# Minibinder mutations at the N-terminal face of a phage protein

The binder covers a surface formed by the short N-terminal helix of a phage protein and the loops and strand beside it. Several leucines make this patch largely nonpolar, with acidic side chains around its rim. The binder has 77 residues in four helices.

Target sequence, possibly one domain of the protein: MITDKLLMLSEKQAVTASAASTDVIDLGPIDGTVRDIGVGEPLEWFVSADTTATAAGAATVNVNLQTSADNSTWVTLASSGDLALSALTAGKRIVSQKVPQGVLRYLRLNYTVGTGPLTAGAFTSGINLDVDGNNKYYGIRSKITG

Starting binder: GWEDYILRQYGPVYRYLVRLLRRNGFSPDEAERIAYRILYRYAYRYRSPKRFERFMLRLLRSPSMAKKLIKYIRKEA

This is the structural model for those sequences.
């Protein structure tokens, strides 16, 4: 879907060592009328494993949602903590969390590999506009006939 | 029905999308159909039309995100 791709940060991104997501979401210039995206209407960030992560020894991956005012200095908004290889199996939804307050102009992910490197592993990540399954199209549809 | 609801709830975003698309070479009819389709796919994902509107306007005012959108639309067309 065209519009879902706008909010993707990684699309089957291979990770062997610590790296940022291949894409960055740029919310545009911030002026005196900027509003925090996460306040009141939750957006979610997600990470899924597409390729099972492997390493010669013990390894961890910590996935971090980061924001920046200038695309250079980054602040971590949220973190998965260190995830062991057992949590990084293909098909697993590694993270699905609300985007917290404090979003600046730019959003990205950072994959921090601990102990590594990984010998395999690939991830898809981005921002999800769905808030939950019960906030559905059907509720909106019922208002259309009026 | 759905057209009336979308245009009523997301009028500012709709008009912005149409202008953006027309500046990028789409005919008036194409611009309107594409803008409606985009809003239709996004609108039901949010509990609050106003927050969706603020998010989309901020996103689409970003030159780099607007360029990405136009690129993806042309790729699908």
């Amino acid at each position: 879907m065209i519009t879902d791709k706008l909010l993707m940060l990684s699309e089957k991104q291979a990770v062997t060592a610590s790296a940022a997501s291949t894409d960055v979401i740029d919310l545009g210039p911030i002026d005196g009328t900027v509003r925090d995206i996460g306040v009141g209407e939750p957006l979610e960030w997600f990470v899924s494993a597409d390729t099972t992560a492997t390493a010669a020894g013990a390894a961890t991956v910590n996935v971090n949602l980061q924001t920046s005012a200038d695309n250079s200095t980054w602040v971590t908004l949220a973190s998965s903590g260190d995830l062991a290889l057992s949590a990084l199996t293909a098909g697993k939804r590694i993270v699905s969390q609300k985007v917290p307050q404090g979003v600046l102009r730019y959003l990205r992910l950072n994959y921090t590999v601990g102990t590594g490197p990984l010998t395999a592993g690939a991830f898809t990540s981005g921002i999800n506009l769905d808030v939950d399954g019960n906030n559905k199209y059907y509720g909106i549809r019922s208002k259309i006939t009026g | 029905g759905w057209e009336d609801y979308i245009l009523r709830q997301y009028g500012p975003v709709y008009r912005y999308l149409v202008r953006l698309l027309r500046r990028n070479g789409f005919s008036p009819d194409e611009a309107e159909r594409i803008a409606y389709r985009i809003l239709y796919r996004y609108a039901y994902r949010y509990r609050s039309p106003k927050r969706f509107e603020r998010f989309m306007l901020r996103l689409l005012r970003s030159p780099s995100m607007a360029k990405k959108l136009i690129k993806y639309i042309r790729k699908e067309a």

At the outset, binder helices 3 and 4 lie across the target's Leu6, Leu7 and Leu27, while helices 1 and 2 reach its termini. All structures and binding effects described here come from calculation, not experiment. Each design mutates the current lead, initially the starting binder, and is compared with it.

## The acidic rim

Arg45Leu/Ser62Phe is predicted to impair binding. In the current lead, binder Arg45 forms a salt bridge with the target's Asp4, and binder Ser62 hydrogen-bonds to the backbone of target Asp26 while touching Leu27. Neither nonpolar replacement can make such bonds. The variant cannot be placed reliably on the target, so its contacts are unknown, and either mutation could be responsible. Both are dropped.

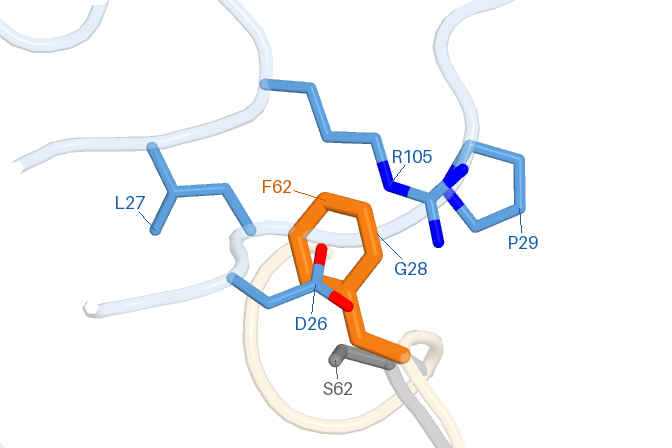
Ser62Phe, overlaid on the earlier pose near target Asp26, Leu27, Gly28 and Pro29, with the old side chain gray, the new one orange and target residues blue. These views use one predicted model apiece and draw its polar contacts as dashes; the discussion ignores those that don't recur across predictions.

Lys68Tyr is a much poorer predicted binder and is discarded. The lysine, on binder helix 4, pairs with the target's Asp23, whereas the tyrosine variant has no dependable pose. Exchanging a flexible cation for a neutral ring probably removes an electrostatic anchor.

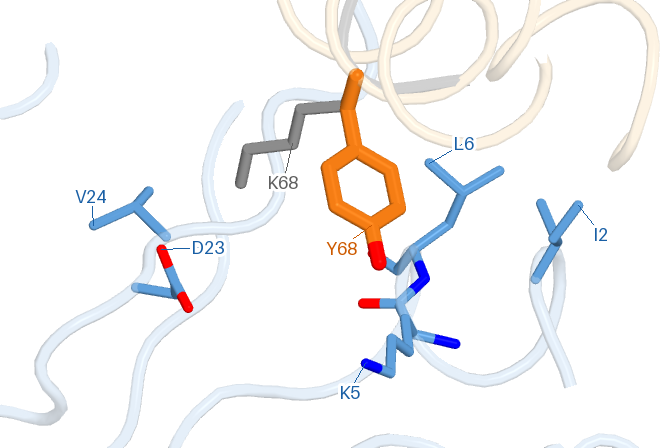
Lys68Tyr, overlaid on the earlier pose near target Lys5, Leu6, Asp23 and Val24.

## The N-terminal helix and the binder's periphery

Met56Tyr/Lys75Glu is predicted to boost binding and becomes the current lead. Met56, on binder helix 3, has no persistent partner, but tyrosine there packs against the target's Thr3. Binder position 75 stays clear of the target with either charge. Elsewhere, binder Arg45 gains a backbone hydrogen bond to target Val131. The ring may fill space beside the target helix, although the paired mutations cannot be credited separately.

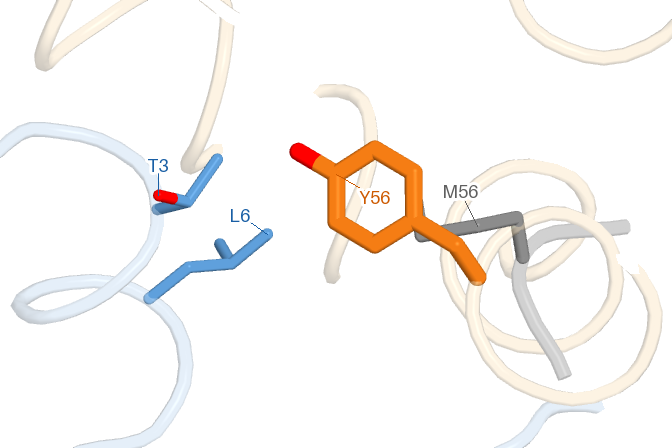
Met56Tyr beside target Thr3 and Leu6.

With Asp4Phe, predicted binding is essentially unchanged. Neither side chain at this position in binder helix 1 holds a contact with the target, so the added ring apparently has nothing to bury itself against. Aspartate stays.

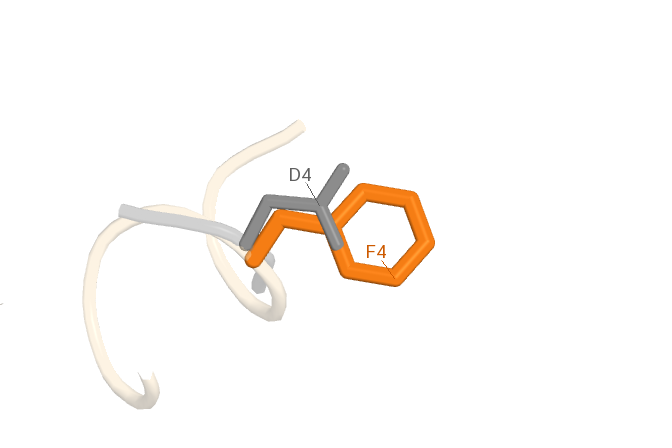
Asp4Phe, with the old binder overlaid on the new pose and no target residue close enough to draw.

Glu76Met also leaves predicted binding about level and is not kept. Both residues, at the end of binder helix 4, rest on the target's Ile2. Methionine might seem the more natural partner for isoleucine, but the nonpolar stem of glutamate appears sufficient.

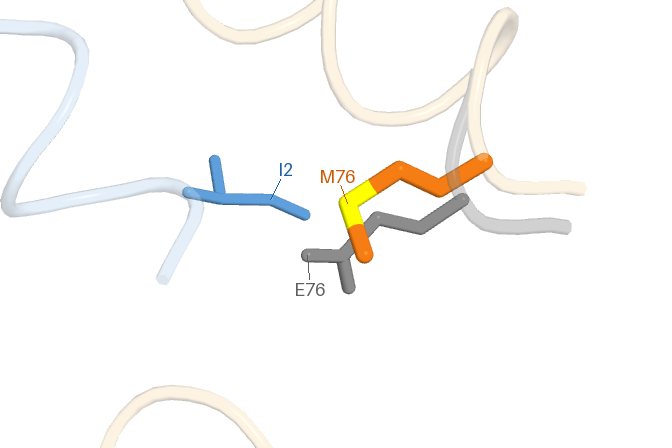
Glu76Met beside target Ile2.

## The target's C-terminal segment and Thr3

For Arg45Lys/Phe52His, the prediction shows no clear change, and the pair is set aside. Binder Lys45 preserves the salt bridge to target Asp4 but lacks arginine's packing and backbone hydrogen bond with Val131. On binder helix 3, His52 touches the target's Leu129, as phenylalanine does, and adds Pro42 in a shifted pose. Keeping the charge may explain why this pair is tolerated when the one containing Arg45Leu is not, though the accompanying mutations differ.

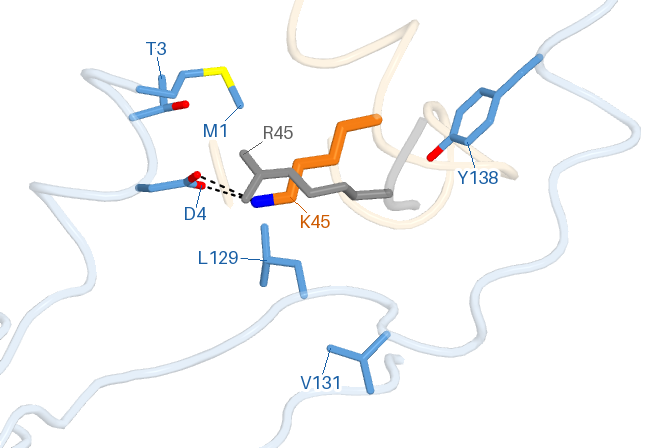
Arg45Lys near target Asp4, Leu129, Val131 and Tyr138.

Arg8Met is neither a better nor a poorer predicted binder, so arginine remains. This helix 1 position has no lasting target contact in either form. The pose moves and binder Trp2 trades target Tyr138 for Ile144 and Thr145, suggesting that these outlying contacts are interchangeable.

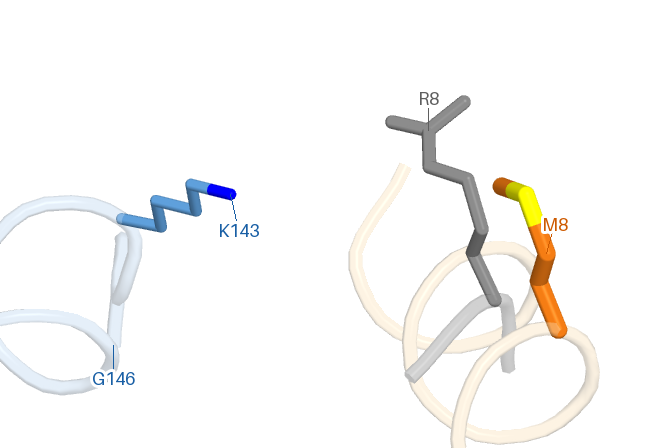
Arg8Met near target Lys143 and Gly146.

Tyr56Phe has little predicted effect on binding and is not adopted. The binder's tyrosine packs against target Thr3, while phenylalanine only grazes it as the pose shifts. The hydroxyl therefore seems dispensable in this background.

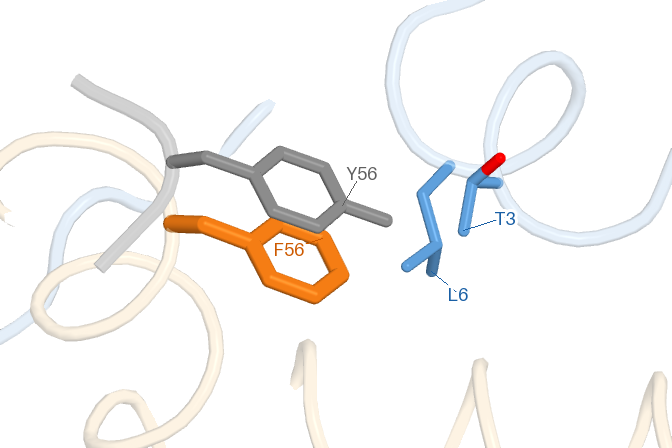
Tyr56Phe beside target Thr3 and Leu6.

Predicted binding holds steady with Gly1Ser, and glycine is retained. The binder's first residue makes no stable contact before or after, so the new hydroxyl presumably faces solvent.

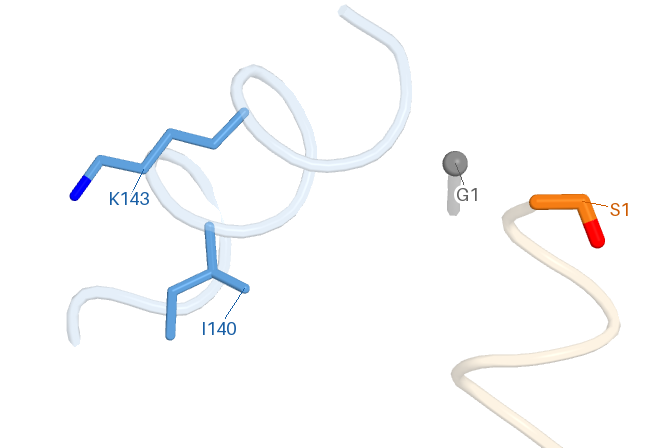
Gly1Ser near target Ile140 and Lys143.

Arg47Lys makes no appreciable difference to predicted binding and is left out. In the loop after binder helix 2, arginine forms a salt bridge with the target's Asp132, whereas lysine simply lies against Val131 and Asp132. This ion pair appears to contribute little, perhaps because water competes for it.

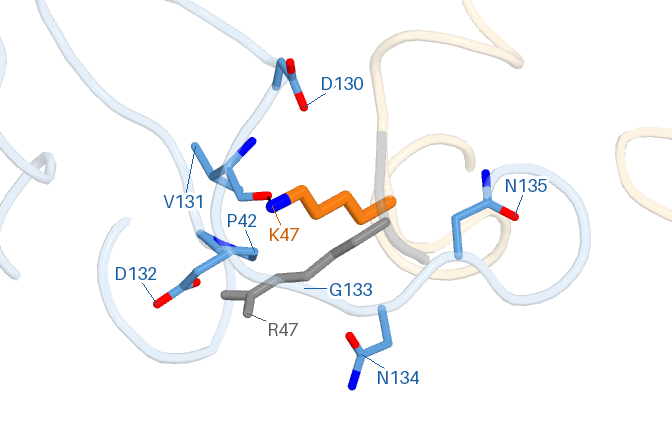
Arg47Lys beside target Asp130, Val131 and Asp132.

## The Asp26 loop and the leucine patch

Arg8Gln/Ser62Arg is predicted to diminish binding, and the current lead stands. Binder position 8 again lacks a steady partner. Arg62 gives up serine's backbone hydrogen bond and packing with target Asp26, instead touching Leu27 and Ile30 and bonding to the backbones of Gly28 and Arg35 in an altered pose. Both designs with a large residue at 62 fare worse, which suggests that a small polar one suits this loop, but neither tests the position alone.

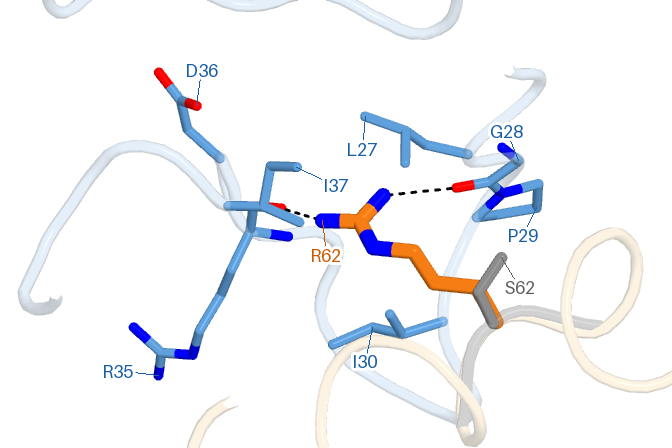
Ser62Arg near target Leu27, Gly28, Ile30 and Arg35, with the old binder overlaid on the new pose.

Leu59Met is predicted to improve binding and is carried forward. On binder helix 3, leucine contacts the target's Leu6, while methionine reaches both Leu6 and Leu27. Its longer, unbranched chain plausibly fits between the two more easily. Binder Arg51 also gains a salt bridge to target Glu41 and a hydrogen bond to the Leu129 backbone, while binder Arg45 loses its hold on Val131, so the benefit may extend beyond local packing.

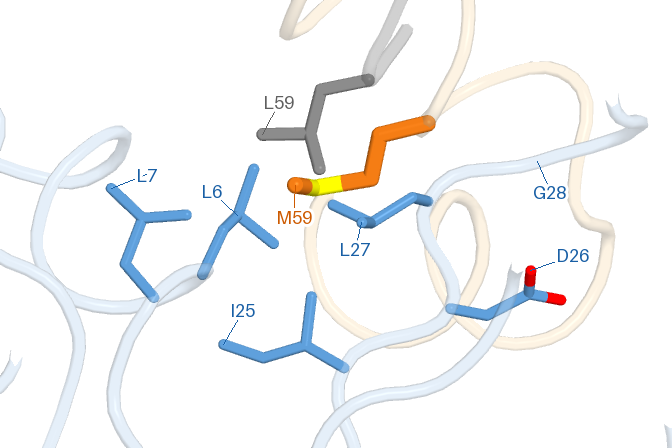
Leu59Met among target Leu6, Leu7, Ile25 and Leu27.

Phe55Leu gives a better predicted binder, which takes over as the current lead. One helical turn from binder Met59, phenylalanine touches the target's Leu7, Leu27, Ile37 and Leu129, but leucine keeps only Leu7. The contacts alone do not explain the gain. One possibility is that the smaller side chain lets helix 3 settle with less crowding.

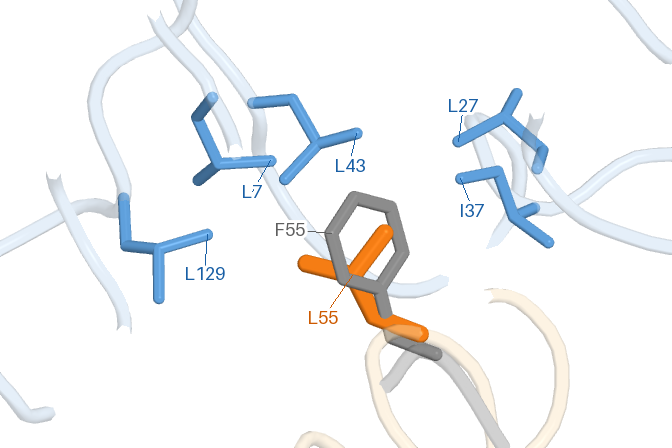
Phe55Leu among target Leu7, Leu27, Ile37, Leu43 and Leu129.

## The flanks of the N-terminal helix

Predicted binding is impaired by Phe52Tyr, which is rejected. Binder Phe52 packs against the target's Thr3. Tyrosine instead meets Leu43, Leu129 and Asp130, hydrogen-bonding to the last, and the pose shifts. The new bond may come at the expense of a more favorable placement. Polarity alone is an unlikely cause, since histidine is tolerated here in an earlier background alongside Arg45Lys.

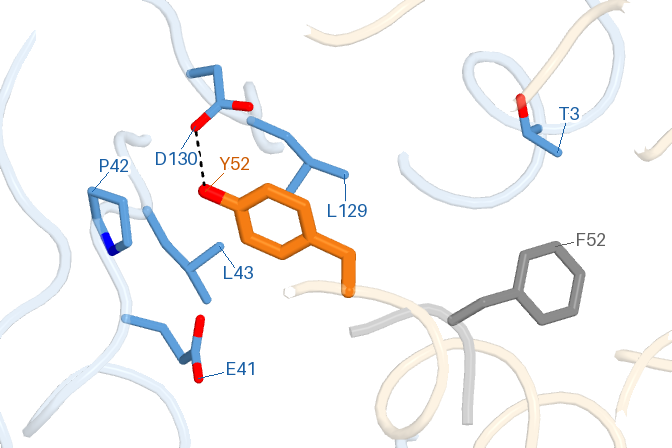
Phe52Tyr among target Thr3, Leu43, Leu129 and Asp130.

Arg41Tyr is a poorer predicted binder, so helix 2 keeps its arginine. Both side chains touch the target's Met1, and tyrosine adds Ile144. Farther away, binder Tyr72 loses contact with target Ile2. That loss, or the removal of a positive charge near an acidic surface, could outweigh the extra packing, but the cause is uncertain.

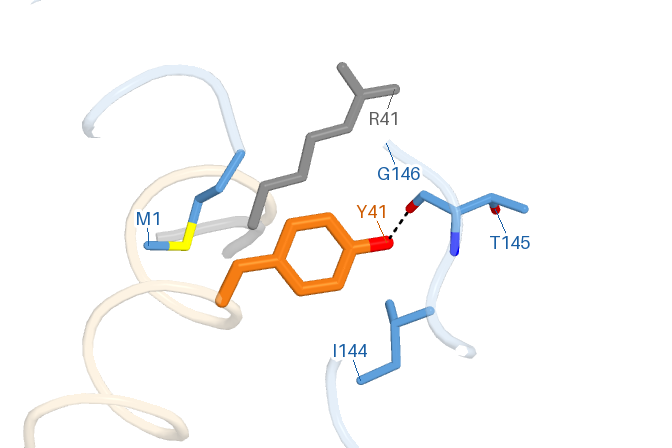
Arg41Tyr near target Met1, Ile144 and Thr145.

Met65Phe is predicted to diminish binding sharply and is not retained. The methionine, on binder helix 4, nestles against the target's Leu6, Ile25 and Asp26. No trustworthy pose emerges with phenylalanine. A rigid ring is probably too bulky for a site that a flexible chain can fill.

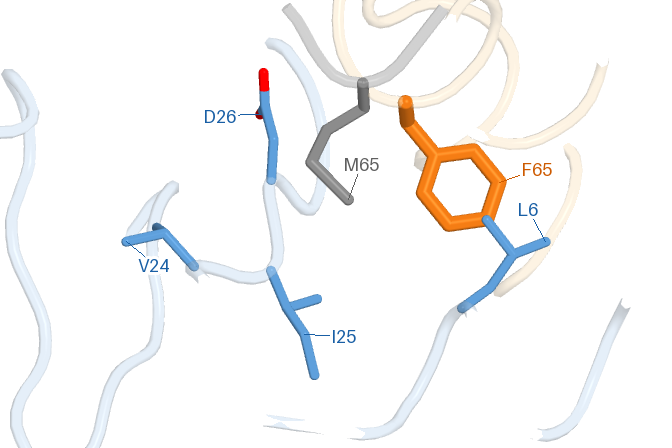
Met65Phe, shown with target Leu6, Val24, Ile25 and Asp26.

## The assembled interface

The best design overall carries Phe55Leu/Met56Tyr/Leu59Met/Lys75Glu. It is a far better predicted binder than the starting sequence, and its interface is modelled with confidence.

Final binder: GWEDYILRQYGPVYRYLVRLLRRNGFSPDEAERIAYRILYRYAYRYRSPKRFERLYLRMLRSPSMAKKLIKYIREEA

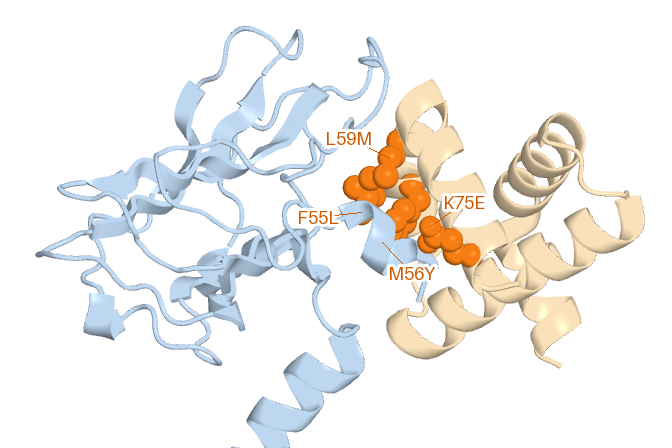
The final complex, with the target pale blue, the binder pale orange and side chains that differ from the start as orange spheres.

The predictions favor a binder that covers the target's Leu6, Leu7 and Leu27 with medium-sized nonpolar side chains from helices 3 and 4: leucine at 55 and flexible methionines at 59 and 65. An aromatic ring suits binder position 56, where the final tyrosine touches target Thr3, Leu6, Leu7 and Leu129 and hydrogen-bonds to the Thr3 backbone. Binder Phe52, Leu69 and Tyr72 complete the packing around the target helix, although the last two are untested.

At the rim, the predictions favor a positive residue at binder position 68, facing target Asp23, and more tentatively a small hydrogen-bonding residue at 62, beside target Asp26. Binder Arg51 pairs with target Glu41, and arginine is preferred to tyrosine at 41. The substitutions tried at binder positions 1, 4, 47 and 76, like methionine at 8, offer little. The changes to avoid are phenylalanine at 55 or 65, tyrosine at 41, 52 or 68, and probably bulk at 62. On this surface, predicted binding seems to depend more on how well a side chain fits than on how many neighbors it touches.